# Shaping an antibody against a Hymenobacter helix-turn-helix regulator

The surface covered by this antibody combined a hydrophobic patch between helices, a loop rich in proline and glycine, and a helical stretch bearing several charged side chains. It belonged to a helix-turn-helix transcriptional regulator from Hymenobacter.

Target sequence: MSEPTPPTLAAQFAQRLLERDAPPPPPSQELEAVLDRIQAWLLPPGGTRDTRTHRRQARMLVALMQHPERSTEQLTAASGLEWRAGSRMSLVLFERGLTHRERRGRYFYHRLTRAAEDALLLVVAG

Starting antibody Fv: VH: QVQLQESGPGLVKPSQTLSLTCSFSGFSLSNILNGVGWIRQPSGKGLEWLAHIDFDDEKRYNPSLKSRLTISKDTSKNQVSLKITSVTAADTAVYFCAHIHNVFLNVAYWGQGTLVTVSS VL: DIQMTQSTSSLSASVGDRVTITCRASQSIDGELNWYQQKPGKAVKLLIYYADNLLSGVPSRFSGSGSGTDYTLTISSLQQEDFATYFCQQSYDNSLTFGQGTKLEIK

The two are predicted to dock like this:
């Protein structure tokens, strides 16, 4: 690639200072990038290996970020799990304080806890 | 660097209450994923989880010991305390304070442990 | 109450051996099982979480496997520093229950 005439020292220095002082670009809001951040957040301290479980939990959490209330069936579908496994995973989220749930007939409906909303907003905004 | 340090009495007489304090650093109980708890090990024996407490003051206790246990926290001091009432010789053990992941209940960081002996 | 059984309390092996330690749950625990290493005078160390996920900094010779009620920890080529006591632990019922431990001793 051919370059134009090299800039003066003053121009080179000014450009370097502008790049140094520029704020970092905002984090991506594409779904897979958001899932990556949520999945990393869910890892235990020192956990670096991706697991299907953390990704599936991240998908359930995103579904609750996209709409304030979801049925167990909707969460199961969002995770990609079969009914029994999805029901178990949604129960874990409830038992561990990330969601509230309400029974309506023989079905459960889920929503994020306030603590989970606050934490996830920070994770997504990056 | 995550660190946990146990403080306890060393020696307790039978029927008394055992009080333990954990001071920790490198994480905060204000984080939804963090819990702190207690695990004990009698000499030459296995590990027994006692209790843990999370960011939202949710307390979980070993069901077999629940009636004798009280866990509490002081988030501003990064401290968690455990009380065990009506102790017997069976409560003689090394007591560990530990970080417990609030969602997956794995125990990534352990203190060095403090020995408590119950003896007349 | 979920009981965790490590049927072997003590296991003798030599450096370079492949070692397998087993853990059985009294009911299915859907992979909610962790493995720990304990050495005298050192902090207990989490090795593996959720059955087969290796923690950062744990040597790759360690691996976990299993499902349902039966789980294993494998050390592919035993090293001198691997002589320790190994515990499994379940969290399926929102309690933490440990196996009784398997002490790995030098032959």
């Amino acid at each position: 690639m051919s370059e134009p005439t090299p800039p003066t020292l003053a121009a080179q220095f000014a450009q370097r200072l502008l790049e140094r002082d520029a704020p970092p670009p905002p984090p991506s809001q594409e779904l897979e990038a958001v899932l990556d951040r949520i999945q990393a957040w869910l890892l235990p301290p020192g956990g670096t290996r991706d697991t299907r479980t953390h990704r599936r939990q991240a998908r359930m959490l995103v579904a609750l970020m996209q709409h304030p209330e979801r049925s167990t069936e909707q969460l199961t579908a969002a995770s990609g799990l079969e009914w029994r496994a999805g029901s178990r995973m949604s129960l874990v989220l409830f038992e561990r304080g990330l969601t509230h749930r309400e029974r309506r007939g023989r079905y459960f409906y889920h929503r994020l806890t306030r603590a989970a909303e606050d934490a996830l907003l920070l994770v997504v905004a990056g | 660097q995550v660190q946990l340090q146990e403080s306890g009495p060393g020696l307790v007489k039978p029927s008394q209450t055992l009080s333990l304090t954990c001071s920790f650093s490198g994480f905060s109980l204000s984080n939804i994923l963090n819990g702190v708890g207690w695990i004990r090990q009698p000499s030459g024996k296995g590990l027994e989880w006692l209790a843990h407490i999370d960011f939202d003051d949710e307390k979980r206790y070993n069901p077999s010991l629940k009636s004798r246990l009280t866990i509490s926290k002081d988030t501003s001091k990064n401290q968690v305390s455990l009380k065990i009432t009506s102790v017997t010789a069976a409560d003689t053990a090394v007591y560990f304070c530990a970080h417990i992941h609030n969602v997956f209940l794995n125990v990534a960081y352990w203190g060095q442990g403090t020995l408590v002996t119950v003896s007349s | 109450d979920i009981q965790m059984t490590q049927s072997t309390s003590s296991l003798s092996a030599s450096v370079g051996d492949r070692v397998t330690i087993t853990c059985r749950a009294s009911q299915s625990i859907d992979g909610e099982l962790n493995w720990y290493q304990q050495k005298p005078g050192k902090a207990v160390k989490l090795l593996i979480y959720y059955a087969d996920n290796l923690l950062s900094g744990v040597p790759s010779r360690f691996s976990g496997s299993g499902s349902g009620t039966d789980y294993t920890l494998t050390i592919s080529s035993l090293q001198q520093e691997d002589f320790a006591t190994y515990f499994c632990q379940q969290s399926y019922d929102n309690s933490l229950t440990f196996g009784q431990g398997t002490k790995l001793e030098i032959k």

All structures and binding outcomes here were computed, not measured. Residues are numbered sequentially along each chain, rather than by an antibody convention. Each design was made from the template, meaning the best design up to that point.

## The CDR3 loops and light-chain CDR2

The first design changed heavy-chain A to F at position 108, and it was predicted to be a weaker binder than the template. The alanine had rested against target P45, whereas the phenylalanine could not be placed reliably. There may have been too little room for a ring beside the target loop.

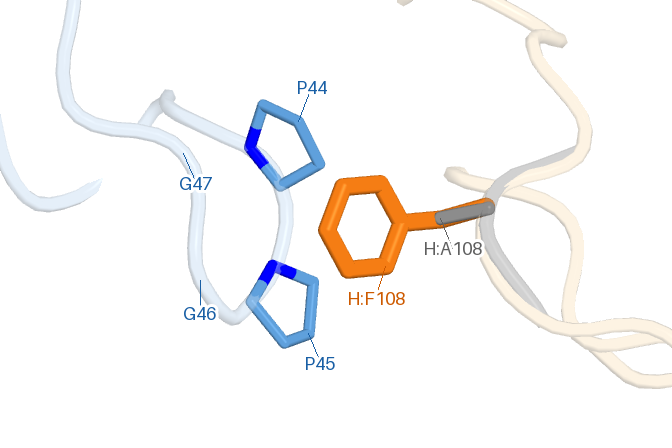
Heavy-chain A to F at position 108 is shown near target P44 to G47, with the old side chain gray, the new one orange and target residues blue. In every panel, a dashed line is a polar contact in that particular model; the discussion ignores those that don't recur across predictions.

Introduced together, heavy-chain V to L at position 103 and light-chain N to Y at position 94 were a large improvement for predicted binding. Heavy-chain L103 kept the valine's backbone hydrogen bond to target R96 and extended its packing from target L98 to V92, L93 and R96 as well. Light-chain N94 had hydrogen-bonded to target E95 and R96; the tyrosine bonded to the E95 backbone and lay against R96.

Better packing plausibly outweighed the loss of hydrogen bonds from heavy-chain R60 and light-chain S91, although neither mutation could be credited alone. Both entered the template.

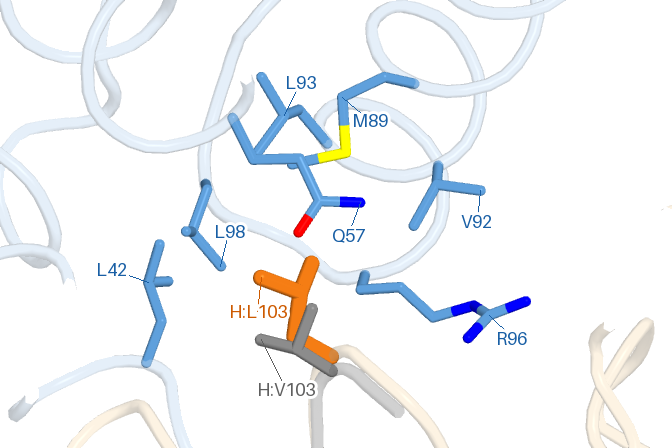
Heavy-chain V to L at position 103 is shown with target V92, L93, R96 and L98.

The design with light-chain L to F at position 54 looked like a better binder in the prediction, and it became the template. Either side chain only grazed target T48, so direct contact did not explain the gain. Elsewhere, heavy-chain Y109 gained a hydrogen bond to the target P45 backbone, and heavy-chain N106 lost its packing against target P44. Light-chain Y49 exchanged contacts with target G47 and T48 for a hydrogen bond to H54. The benefit may have come from these rearrangements.

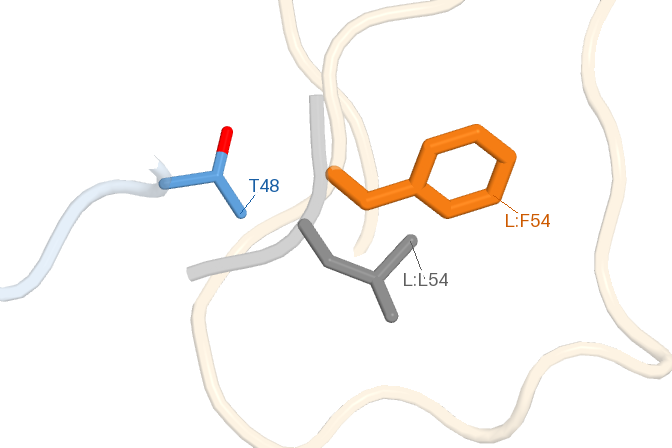
Light-chain L to F at position 54 is shown beside target T48.

Pairing heavy-chain N to T at position 106 with light-chain Y to D at position 94 reduced modelled binding, so the template stood. Heavy-chain residue 106 remained marginal to target P44. The aspartate replaced packing against target R96 with a salt bridge, but it also sat near the negative charge of target E95. Heavy-chain R60 likewise approached the positive target R96, and several hydrophobic contacts disappeared. Repulsion and lost packing probably cost more than the salt bridge supplied.

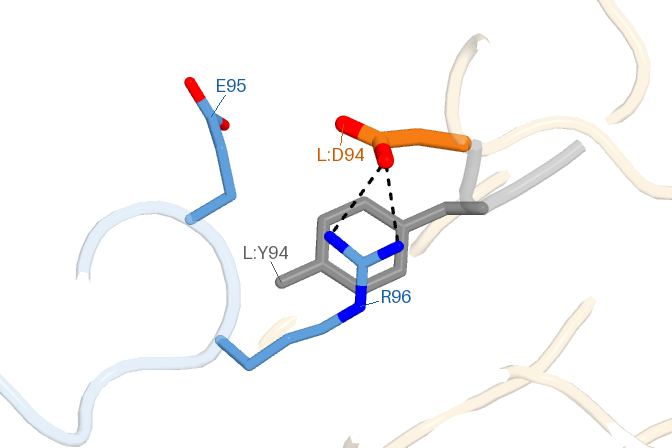
Light-chain Y to D at position 94 is shown with target E95 and R96.

## Heavy-chain CDR1 and the contacts along the target loop

With heavy-chain L to I at position 33, predicted binding went down sharply, and the mutation was dropped. Both isomers leaned on target W41, and light-chain L55 even gained contact with target P44, so the contacts left the loss unexplained. Isoleucine branches closer to the backbone, which may have suited this site poorly.

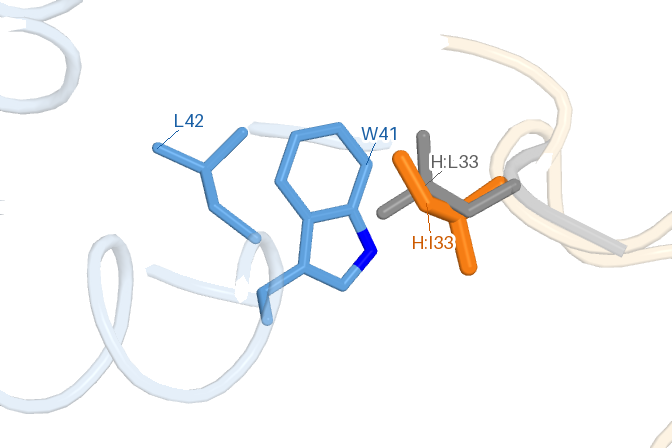
Heavy-chain L to I at position 33 is shown with target W41 and L42.

The design carrying light-chain L to Q at position 55 was computed to be the weaker binder, leaving the template unchanged. Leucine had only skimmed the target loop, while glutamine formed a hydrogen bond to the target P45 backbone. However, target H54 lost both its packing with heavy-chain F104 and its hydrogen bond with light-chain Y49. The new bond apparently did not repay those losses.

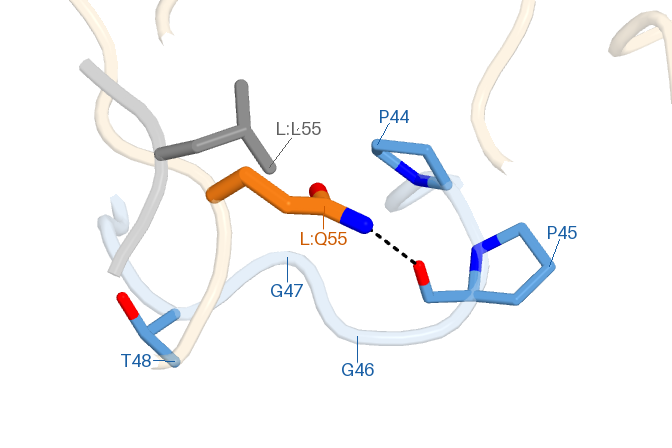
Light-chain L to Q at position 55 is shown along target P44 to T48.

Heavy-chain I to Y at position 32 was a setback for predicted binding and was not kept. Isoleucine had nestled among target W41, L98, A116 and A119. Tyrosine retained most of this packing and added hydrogen bonds to the backbones of target G97 and L98, but it gave up W41. Heavy-chain L103 also lost contact with target L93 and L98, suggesting that the larger ring disturbed a shared hydrophobic patch.

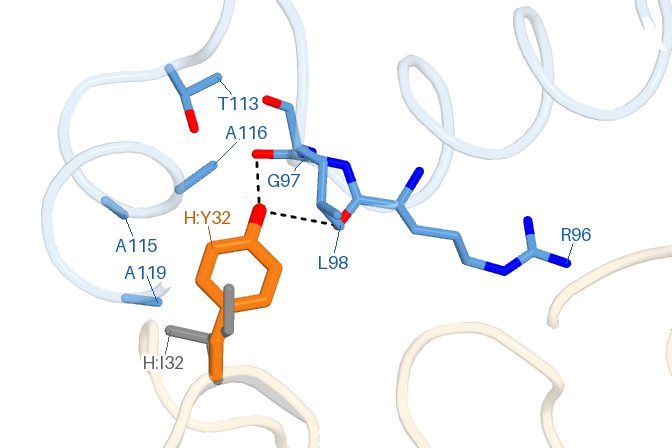
Heavy-chain I to Y at position 32 is shown with target G97, L98, A115, A116 and A119.

With light-chain N to R at position 53, the modelled design looked like a far worse binder than the template and was set aside. Asparagine had sat against target D50. Arginine could in principle pair with that acid, but its placement was too uncertain to show such a pair or explain the loss.

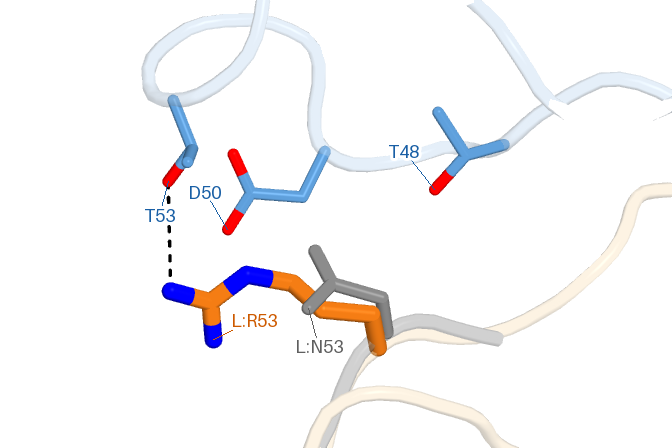
Light-chain N to R at position 53 is shown near target T48, D50 and T53.

## The light-chain framework and the hydrophobic patch

Two light-chain mutations, Y to H at position 49 and S to D at position 91, greatly reduced predicted binding, and neither was retained. Tyrosine had packed against target P44 and H54 and hydrogen-bonded to the latter, whereas histidine scarcely reached H54. Light-chain residue 91 only brushed target R96 in either form, so the aspartate gained no salt bridge. Lost ring packing, an unpaired charge or both could have been responsible.

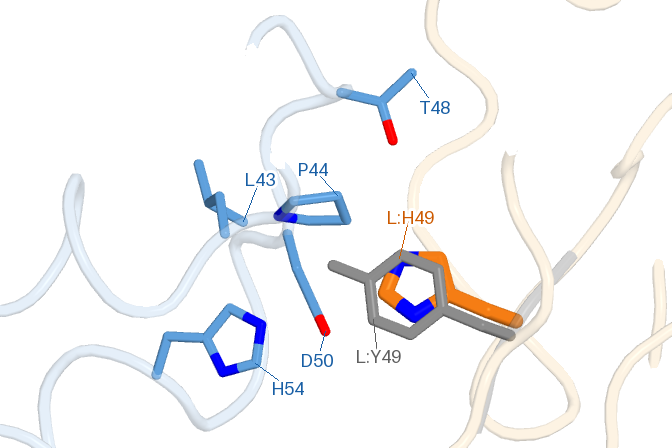
Light-chain Y to H at position 49 is shown with target P44, T48 and H54.

With heavy-chain L to W at position 103 and light-chain Y to V at position 49, computed binding fell steeply, and the template stayed. The leucine had fitted among target V92, L93, R96 and L98, and the tyrosine against target P44 and H54. Neither replacement had a dependable position. Tryptophan may have been too bulky or valine too short, but their effects could not be separated.

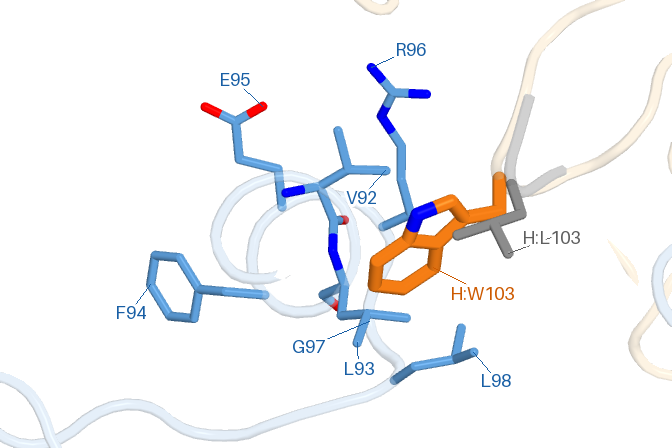
Heavy-chain L to W at position 103 is shown near target V92 to L98, with the variant laid onto the template's pose.

Another design combined heavy-chain I to L at position 32 with heavy-chain L to F at position 103. It was predicted to be much the weaker binder and was discarded. Both template residues had touched target L98 and its neighbours, while the arrangement of their replacements was unresolved. Since both mutations preserved hydrophobicity, the patch seemed sensitive to shape as well.

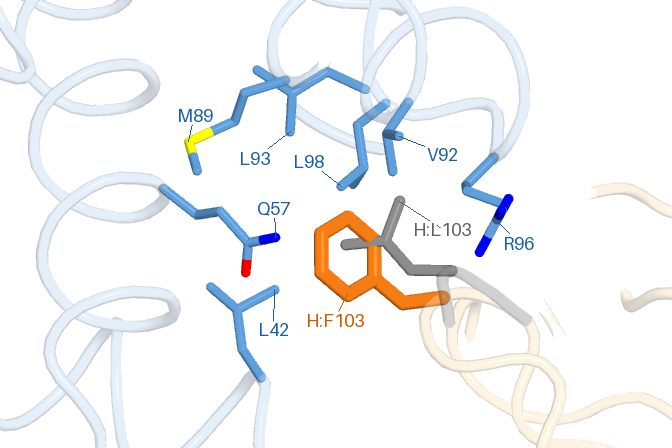
Heavy-chain L to F at position 103 is shown with target V92, L93, R96 and L98.

Introduced alone, light-chain Y to F at position 49 was about neutral for predicted binding, so the template kept tyrosine. Phenylalanine lost the hydrogen bond to target H54, but it preserved packing with target P44 and H54 and added T48. Heavy-chain H99 lost contact with target P45. The result suggested that the six-membered ring mattered more than its hydroxyl, consistent with the histidine and valine designs.

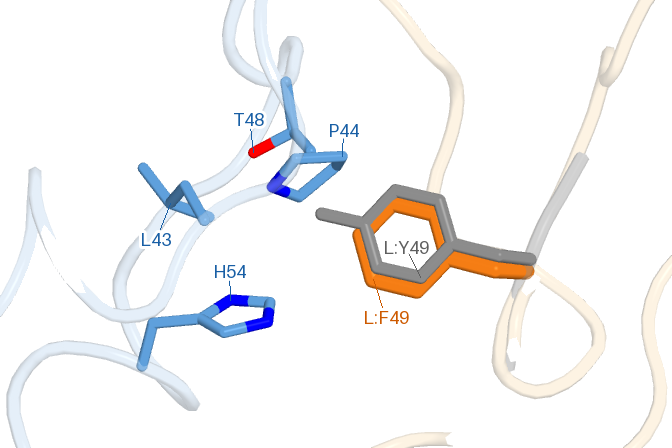
Light-chain Y to F at position 49 is shown with target L43, P44, T48 and H54.

## The edges of the interface

The design with light-chain E to G at position 32 looked like a far poorer binder in the model and was rejected. Glutamate had formed a salt bridge with target R88, while glycine made no lasting contact. Light-chain D30 picked up packing against that arginine, but heavy-chain L103 and F104 lost some hydrophobic contacts. The salt bridge may have helped seat the wider interface, and glycine may also have loosened its own loop.

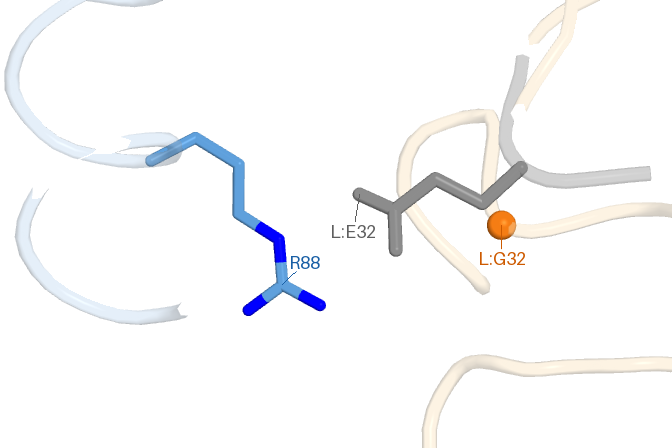
Light-chain E to G at position 32 is shown with target R88.

With heavy-chain F to H at position 55 and heavy-chain Y to M at position 109, predicted binding went up, and both mutations were kept. Histidine made only faint contact with target A115, where phenylalanine had packed. Methionine stayed against target P45 but lacked tyrosine's hydrogen bonds to the backbones of target P45 and G46. Meanwhile, light-chain S56 and V58 gained hydrogen bonds to target T48 and R49, respectively. The local contacts did not explain the gain, which may have reflected a better fit along the target loop.

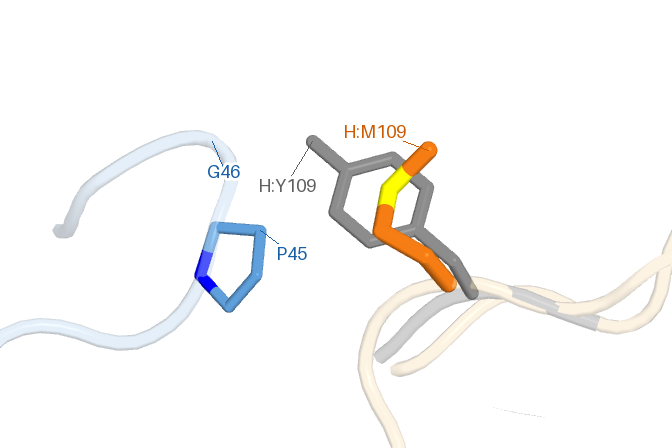
Heavy-chain Y to M at position 109 is shown with target P45 and G46.

## The whole interface

That design was the best overall, with predicted binding far better than at the start. It carried heavy-chain H55, L103 and M109 and light-chain F54 and Y94.

Final sequence: VH: QVQLQESGPGLVKPSQTLSLTCSFSGFSLSNILNGVGWIRQPSGKGLEWLAHIDHDDEKRYNPSLKSRLTISKDTSKNQVSLKITSVTAADTAVYFCAHIHNLFLNVAMWGQGTLVTVSS VL: DIQMTQSTSSLSASVGDRVTITCRASQSIDGELNWYQQKPGKAVKLLIYYADNFLSGVPSRFSGSGSGTDYTLTISSLQQEDFATYFCQQSYDYSLTFGQGTKLEIK

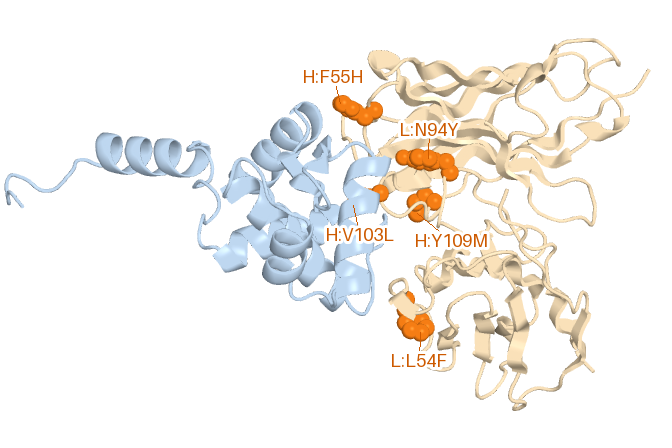
The final complex is shown with the target pale blue, the antibody pale orange and side chains that differ from the start as orange spheres.

At the hydrophobic patch, the predictions favored medium-sized aliphatic side chains: heavy-chain I32 and L33 around target W41, and heavy-chain L103 among target V92, L93, R96 and L98. Beside them, the unmutated ring of heavy-chain F104 covered target L42, H54, Q57 and M89.

Along the target loop, they favored tyrosine or phenylalanine at light-chain position 49, phenylalanine at light-chain position 54 and a small residue at heavy-chain position 108. On the charged helix, they favored acidic light-chain E32 opposite target R88 and designs with aromatic light-chain Y94 against target R96.

The changes to avoid, judging partly from paired mutations, were bulkier or differently branched residues in the hydrophobic patch, an acid beside target E95, arginine at light-chain position 53, and new hydrogen bonds bought at the expense of packing by heavy-chain L103 or F104.